A nanobody against a Pseudooceanicola peptidase inhibitor I78 family protein

Our starting design is a nanobody of 123 residues, modelled against a peptidase inhibitor I78 family protein from Pseudooceanicola, or possibly one domain of it. Every structure and binding outcome here is a computed prediction, with no experiment behind it.

The target: MKMTLGGALALMALAGCETTTTTVSQPADCGAAAMQVYLGQTFTQSMIPPGAEPVRVGGPTTAMTADFNPNRLTVLLDGEGKLEEAKCQ

The starting design: QVQLVESGGGLAKPGGSLRLSCVATGTIFGINSMGWYRQAPGKDRELVAEITSDGSTKYADSVKGRFTISRDDAKNAVYLQMSDLKSEDTAVYYCNILLRRRRGGGTEFELYWGQGTRVTVSS

Computed backbone of the complex, before any changes:
Amino acid sequence: MKMTLGGALALMALAGCETTTTTVSQPADCGAAAMQVYLGQTFTQSMIPPGAEPVRVGGPTTAMTADFNPNRLTVLLDGEGKLEEAKCQ
Amino acid sequence: QVQLVESGGGLAKPGGSLRLSCVATGTIFGINSMGWYRQAPGKDRELVAEITSDGSTKYADSVKGRFTISRDDAKNAVYLQMSDLKSEDTAVYYCNILLRRRRGGGTEFELYWGQGTRVTVSS
């Protein structure tokens, strides 16, 4: 079982793509680096790089889930709605 | 599960009009901003329009004066009215919505994307 499947599975993975549209590449660092130029600015949704997924956005009083996800862009806003931090979490 | 479902794409002639719709379904306790993006073959996905929770809008320069974004929070929906269509508007159009899936007064929102609707403008 384990030793006979390597090459064939690579070909079968092509059938798993359901989309008929062009796709955007996932950012290497969940998208956090691209947001650093916006630190201190009033947050808008368009600051999030396309292809970042999953993404969560919260303010200073937000009780976010404690789970860790290195592929999730976590966007933290200050009390004025300005971008305070963007990280992979 | 929350899903964003786009509709309204299709074939148009230059100068024509299409209206795109995106409806969020599932259990939703709040909606923040909503947006439309597009991705032409071989190009990066780009912002087309965004509408904030207070109704403020932002448009890409290439669509200003031709496209109008609107929202209907009672229907959990965002729309894109496209007028004076040009061949360079040919792309797959995606909506995204920052929405809250958890009951309660928290300010945590999650970004969701639709699956896309194809718009083809052929001369």

Residues are numbered sequentially along each chain, with no antibody numbering scheme. The binder meets a short target helix with Ser33 of CDR1, Glu50 of CDR2 and Asn96 of CDR3, all hydrogen-bonded to the target's Gln45. The binder's Glu50 and Lys58 also bond to the target's Ser46, and its framework rests on the target's Ser46 and Pro50. Further along CDR3, the backbones of Phe109 and Leu111 pair with a target strand at Val57 and Val55, while Arg102, Thr107 and Glu108 reach the loop that follows it.

Each candidate makes changes to the binder and is compared with the working design, the best so far.

Does the p.Glu108Asp/p.Leu111Ala variant hold on to the target more tightly? Seemingly not; its predicted grip loosens greatly. In the working design, Glu108 lies against the target's Thr62 and Met64, and Leu111 against Gln45, Ile48 and Val55. Both replacements are shorter, and the candidate finds no reliable pose. Alanine would plausibly leave a hollow between helix and strand, but we cannot separate the two changes.

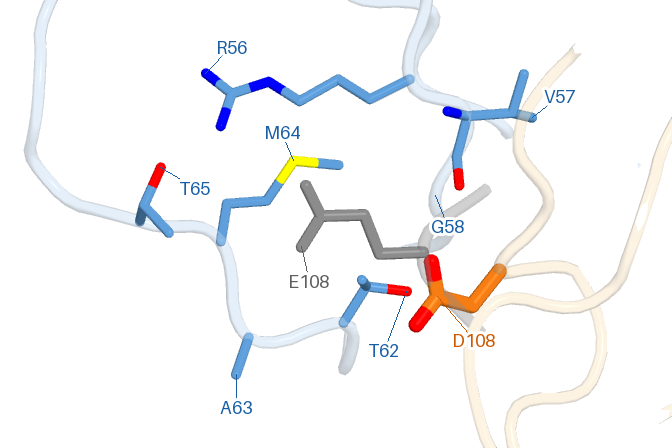
The p.Glu108Asp change near the target's Arg56, Thr62 and Met64, with the old side chain gray, the new one orange and target residues blue, as in all close-ups. Dashes in these pictures mark polar contacts in a single prediction; the description keeps to bonds found in a majority of the models.

Is p.Glu50Tyr an improvement for binding? No, it is predicted to be a long step backward. The binder's Glu50 hydrogen-bonds to the backbone of the target's Gln45 and Ser46, and to the Ser46 side chain. A carboxylate suits the exposed backbone NH groups at the start of a helix. A bulky, neutral tyrosine probably cannot copy that arrangement, and no dependable pose emerges.

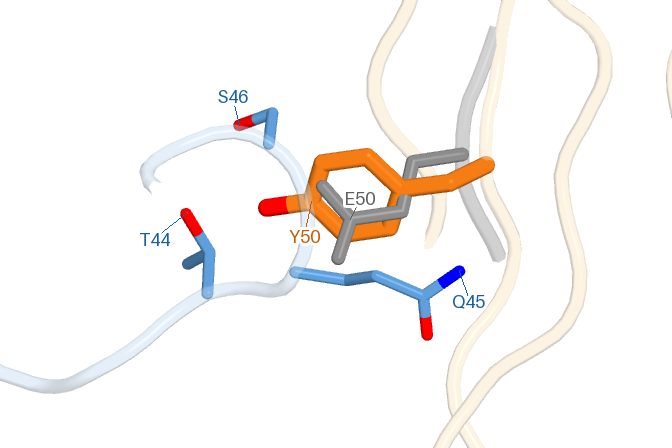
The p.Glu50Tyr variant laid onto the earlier pose, beside the target's Thr44, Gln45 and Ser46.

Would p.Asn32Asp/p.Glu108Phe strengthen the binder's grip? No, the predicted grip weakens. Asn32 in CDR1 has no steady contact to lose, while Glu108 touches the target's Thr62 and Met64. The candidate adds a charge at the first site and swaps a charge for a ring at the second. Its placement is uncertain, so contacts cannot tell us which change matters.

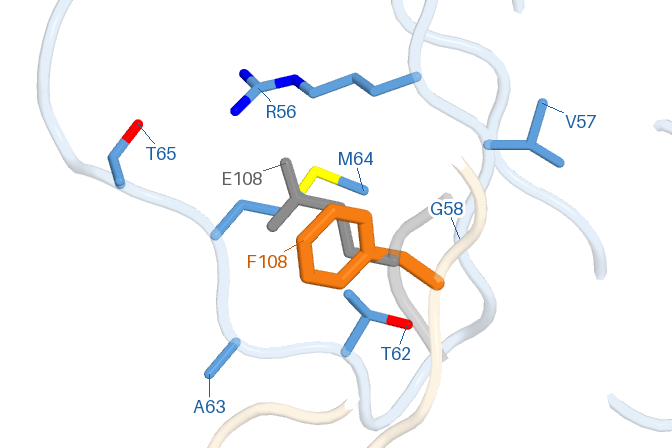
The p.Glu108Phe change near the target's Arg56, Thr62 and Met64.

Can p.Glu50Gln give the target a stronger partner? No, a far weaker one is predicted, without a trustworthy pose. Glutamine is nearly the shape of glutamate, but it is uncharged and replaces an accepting oxygen with a donating NH2. This suggests that the bonds to the target's Gln45 and Ser46 depend on the carboxylate itself.

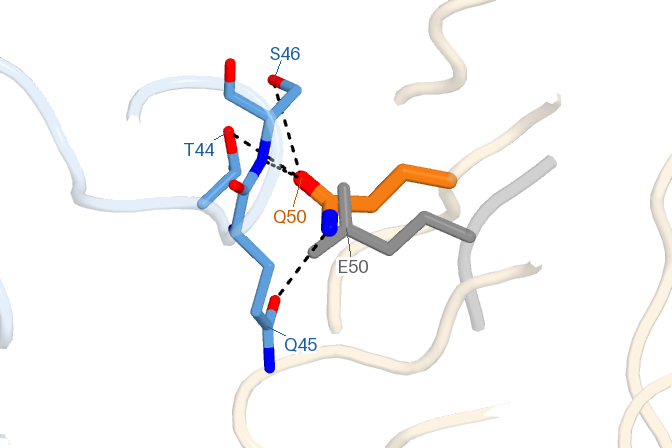
The p.Glu50Gln change beside the target's Thr44, Gln45 and Ser46.

Would p.Thr107Gly/p.Glu110Val be a gain or a loss for binding? A predicted gain, and this candidate becomes the working design. Thr107 had hydrogen-bonded to the target's Thr62 and the backbone of Gly59, whereas glycine only grazes Thr62. Position 110 stays marginal, with valine brushing the target's Val55.

The neighbours rearrange, however. The binder's Gly106 gains a backbone hydrogen bond with the target's Ala63, and Glu108 moves from Thr62 and Met64 to the target's Arg56. Glycine's flexibility may let the loop settle better, though the valine could contribute too.

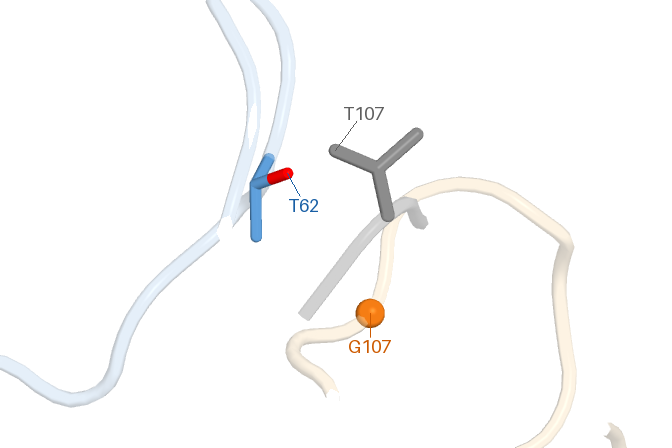
The p.Thr107Gly change near the target's Thr62, with the old binder laid onto the new pose.

Is p.Glu50Gln a gain-of-affinity change in this new background? No, predicted affinity falls sharply. Glu50 still bonds to the target's Gln45 and Ser46 in the working design, and glutamine again leaves the complex without a convincing pose. The adjusted CDR3 apparently cannot make up for the missing carboxylate.

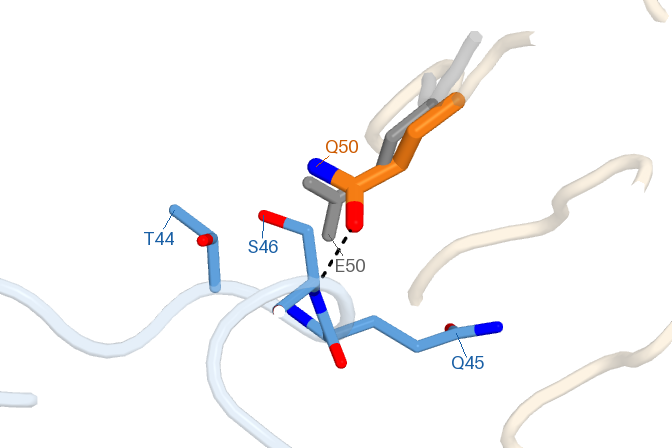
The p.Glu50Gln change with the target's Thr44, Gln45 and Ser46.

Does the p.Leu111Pro variant hold on more tightly? Seemingly not; its modelled grip is far looser, and its placement unresolved. Leu111 both nestles among the target's Gln45, Ile48 and Val55 and pairs with the Val55 backbone. Proline has no backbone NH and fits poorly in a strand, so it probably disturbs both roles.

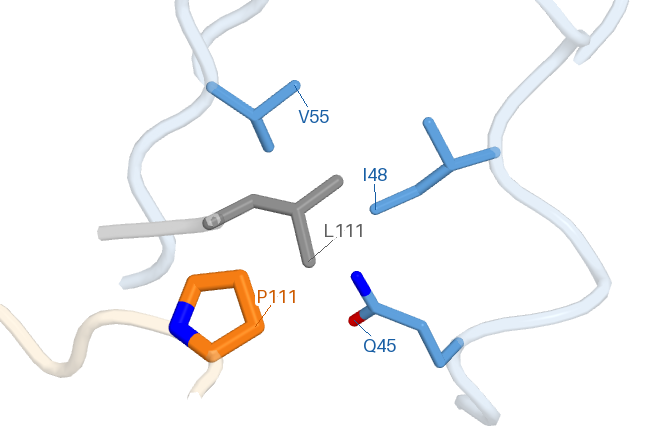
The p.Leu111Pro change beside the target's Gln45, Ile48 and Val55.

Is p.Lys58Tyr/p.Ile97Thr an improvement on the working design? No, it is a predicted step backward. The binder's Lys58 hydrogen-bonds to the target's Ser46, but tyrosine finds no lasting contact. Thr97, like the isoleucine before it, only skims the target's Gln45, and the binder's Ser33 loses its bond to that glutamine. Fewer bonds to the helix could explain the decline, with either change responsible.

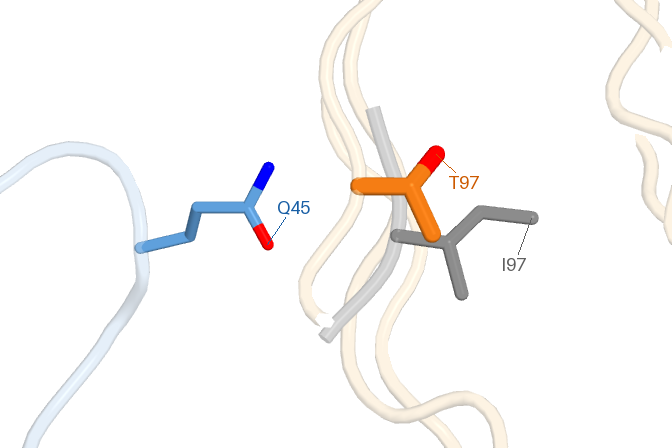
The p.Ile97Thr change near the target's Gln45.

Would p.Ser33Tyr/p.Glu108Phe strengthen the grip? No, it is predicted to weaken greatly, and no clear pose remains. Little Ser33 sits against the target's Gln45 and bonds to it, so tyrosine may simply crowd that spot. Phenylalanine also removes the salt bridge that Glu108 now makes with the target's Arg56. This candidate alone cannot divide the blame.

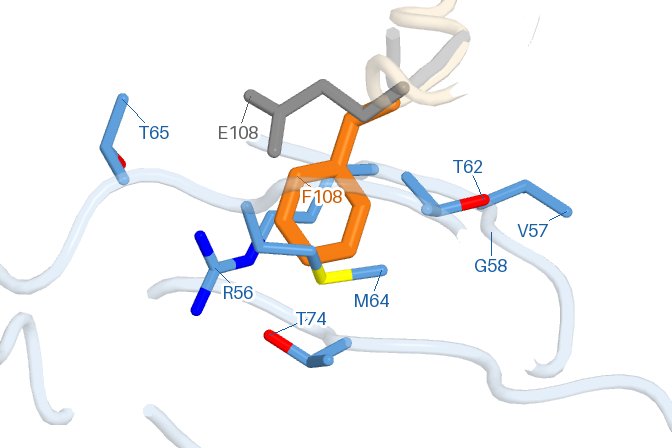
The p.Glu108Phe change near the target's Arg56, Thr62 and Met64, with the variant laid onto the earlier pose.

Does p.Phe109Tyr offer the target a stronger partner? No, an equivalent one by prediction, so we keep phenylalanine. Either residue pairs with the target's Val57 through its backbone, which an extra ring hydroxyl need not disturb. The binder's Glu108 picks up contact with the target's Met64, to no evident benefit.

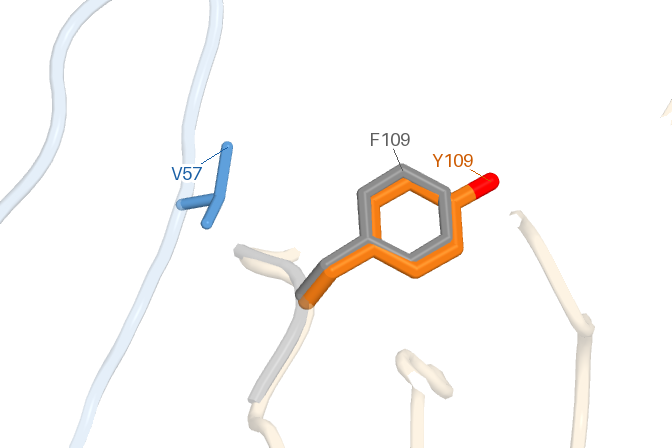
The p.Phe109Tyr change beside the target's Val57.

Would p.Leu111Phe be a gain or a loss? A large predicted loss. The ring touches the target's Phe43, Gln45 and Ile48, but leucine's packing and backbone bond with Val55 are gone. The whole binder shifts: Ser33 leaves the target's Gln45 for Thr44, and framework Tyr37 leaves the target's Pro50 for Gln45. Phenylalanine is probably too large for the space that leucine fills.

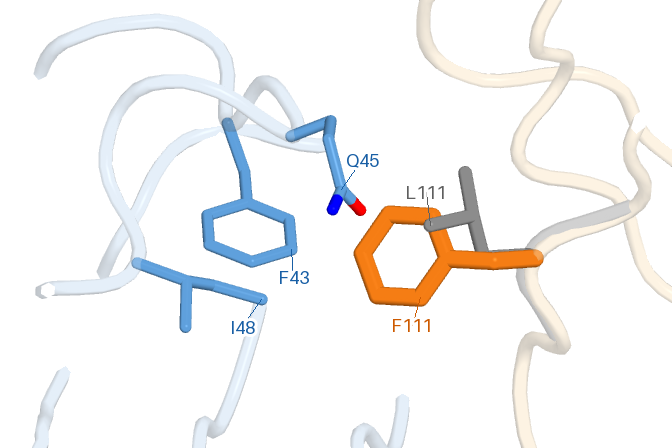
The p.Leu111Phe change among the target's Phe43, Gln45 and Ile48, with the old binder laid onto the new pose.

Is p.Glu108Val a gain-of-affinity change? No, predicted affinity is about the same, and it is not carried forward. Valine gives up the salt bridge to the target's Arg56 but lies against Arg56, Val57 and Met64. The binder's Arg102 and Gly106 lose their bonds to the target's Ala63 backbone. Nonpolar packing seems to offset these losses, which suggests that position 108 can do without a charge.

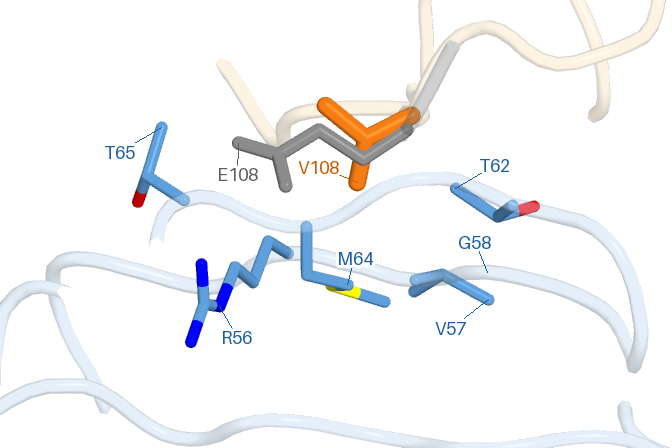
The p.Glu108Val change near the target's Arg56, Val57 and Met64.

Does the p.Asn96Leu variant hold the target more tightly? Seemingly not; the predicted grip slackens drastically, with no settled pose. Asn96 hydrogen-bonds to the target's Gln45. Leucine is of similar size but cannot make that bond, and would likely leave the glutamine's amide short of a partner inside the interface.

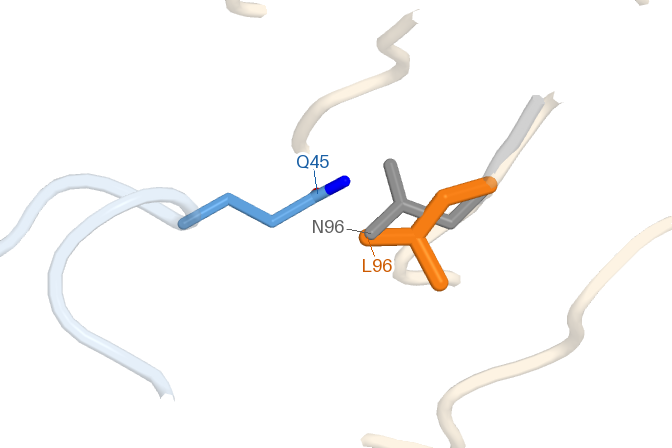
The p.Asn96Leu variant laid onto the earlier pose, beside the target's Gln45.

Is p.Leu98Phe/p.Glu108Thr an improvement? No, the prediction puts it far behind and gives no reliable placement. Leu98 rests on the target's Val57, and Glu108 pairs with Arg56. Since valine is tolerated at 108 and threonine resembles it in shape, crowding by Phe98 is a reasonable suspect, though neither change is tested alone.

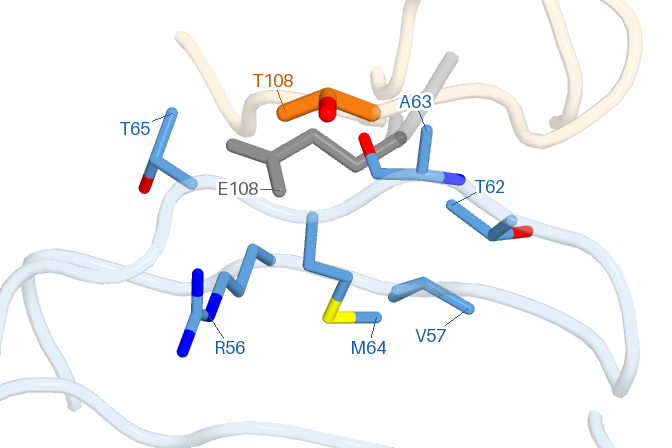
The p.Glu108Thr change near the target's Arg56, Val57 and Met64, with the variant laid onto the earlier pose.

Would p.Asn96Tyr/p.Gly107Asn strengthen binding? No, modelled binding is much weaker, and the pose is uncertain. Tyrosine puts a large ring where Asn96 bonds to the target's Gln45, while asparagine adds a side chain where Gly107 passes close to Thr62. Losing Asn96 is costly on its own, as we saw with leucine, but the loop change may add to the damage.

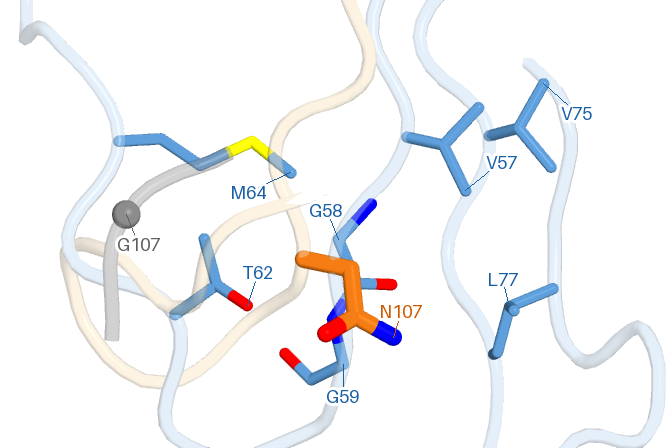
The p.Gly107Asn change near the target's Gly59, Thr62 and Met64, with the variant laid onto the earlier pose.

Could p.Leu98Val/p.Gly106Gln make a stronger partner? No, a much weaker one is predicted. Position 98 moves from the target's Val57 to Phe43, and position 106 trades its backbone bond with Ala63 for contact with Thr61. In the shifted pose, the binder's Asn32 bonds to the backbone of the target's Phe43 and Gly81, but Ser33 loses Gln45 and Tyr37 loses the target's Pro50. The new contacts seem a poor exchange, whichever change drives the shift.

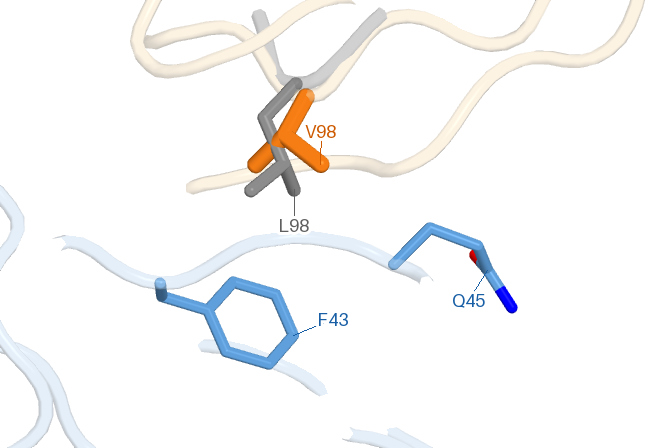
The p.Leu98Val change near the target's Phe43 and Gln45, with the old binder laid onto the new pose.

Would p.Asn32Phe be a gain or a loss? A predicted gain, and it joins the working design. Asn32 makes no steady contact, whereas phenylalanine settles against the target's Phe43 and Leu77. Elsewhere, the binder's Glu108 gains contact with Met64 and Arg102 loses its bond to Ala63. This single change earns the credit, most likely by covering a hydrophobic patch that lay unused.

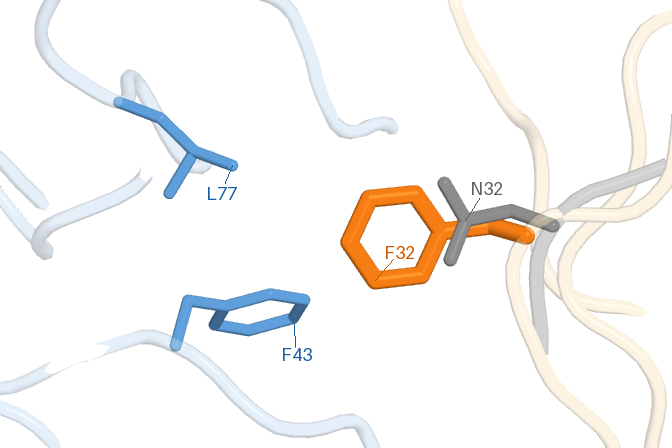
The p.Asn32Phe change beside the target's Phe43 and Leu77.

Does p.Glu108Phe/p.Val110Tyr bring a gain of affinity? Yes, predicted affinity improves, and both changes are carried forward. Glu108 touched the target's Arg56 and Met64, with a salt bridge to the former. Phenylalanine forfeits that bridge but spreads across Arg56, Val57, Gly58, Thr62, Met64 and Thr74. Tyr110 lies against Arg56, which valine only brushed, while the binder's Glu50 loses some packing with Gln45.

Aromatic rings suit both methionine and the flat face of arginine, so either change may help. Phe108 also appeared in two poorer candidates, where its companion changes or the different background may have masked its value.

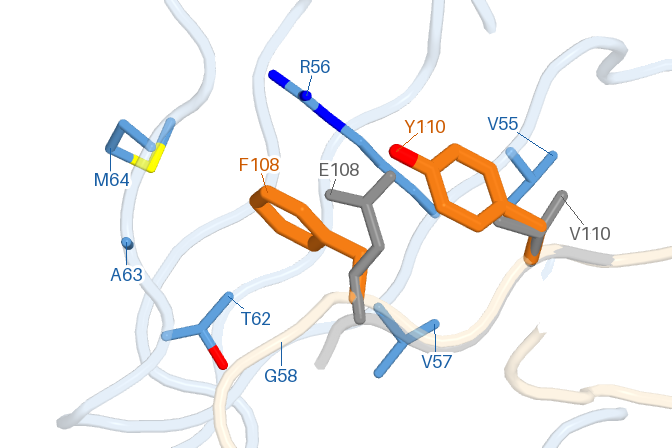
The p.Glu108Phe/p.Val110Tyr changes near the target's Val55, Arg56, Val57 and Met64.

Does the p.Gly106Asn/p.Phe108Gln variant hold on more tightly? Seemingly not; its predicted grip loosens, and the working design stands. Asn106 bonds through its backbone to the target's Thr62, replacing glycine's bond to Ala63. Gln108 touches Thr62 and bonds to the Ala63 backbone, but the ring's broad coverage is gone. That lost packing is a plausible cause, although removing glycine may also matter.

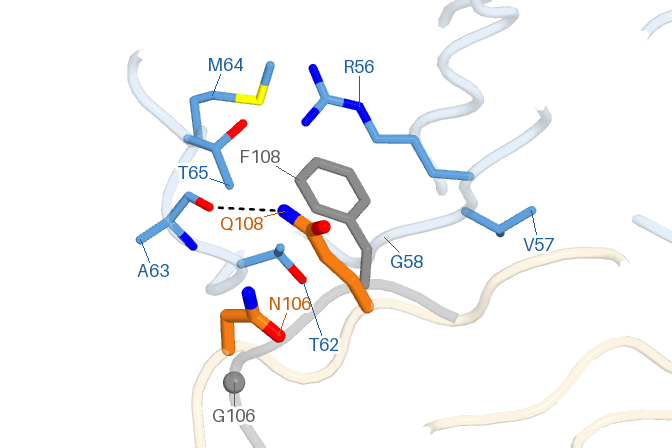
The p.Gly106Asn/p.Phe108Gln changes near the target's Arg56, Thr62, Ala63 and Met64.

The best design overall is therefore p.Asn32Phe/p.Thr107Gly/p.Glu108Phe/p.Glu110Tyr relative to the start. It is predicted to bind far better, and its interface is modelled with confidence.

The final sequence: QVQLVESGGGLAKPGGSLRLSCVATGTIFGIFSMGWYRQAPGKDRELVAEITSDGSTKYADSVKGRFTISRDDAKNAVYLQMSDLKSEDTAVYYCNILLRRRRGGGGFFYLYWGQGTRVTVSS

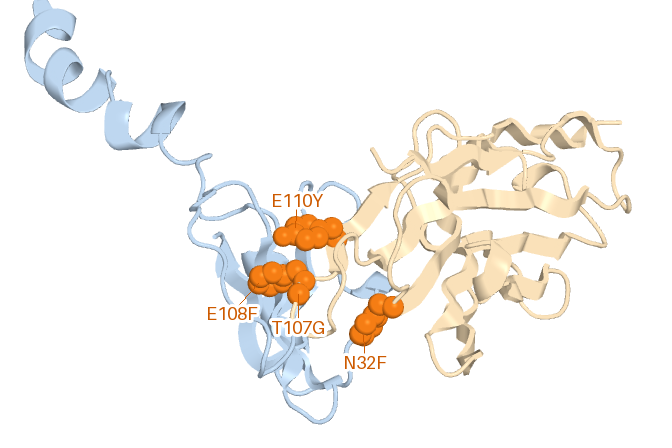
The whole final complex, with the target pale blue, the binder pale orange and the side chains that differ from the start as orange spheres.

So what does this target want from a binder? At its helix, around Gln45 and Ser46, the predictions favor precise polar partners: a carboxylate at binder position 50, asparagine at 96 and, on less direct evidence, serine at 33 and lysine at 58. Along its strand, they favor backbone pairing from binder positions 109 and 111. Phenylalanine or tyrosine serves at 109, but 111 appears to need leucine's particular fit, and leucine is also the safest choice at 98.

Around this core, the predictions favor aromatic packing: Phe32 on the target's Phe43 and Leu77, and Phe108 with Tyr110 over the surface around Arg56 and Met64. Glycines at binder positions 106 and 107 accompany the best fits to the target's loop. They argue against neutralizing Glu50, replacing Gln45's polar partners with greasy or bulky side chains, and putting proline or an aromatic ring at 111.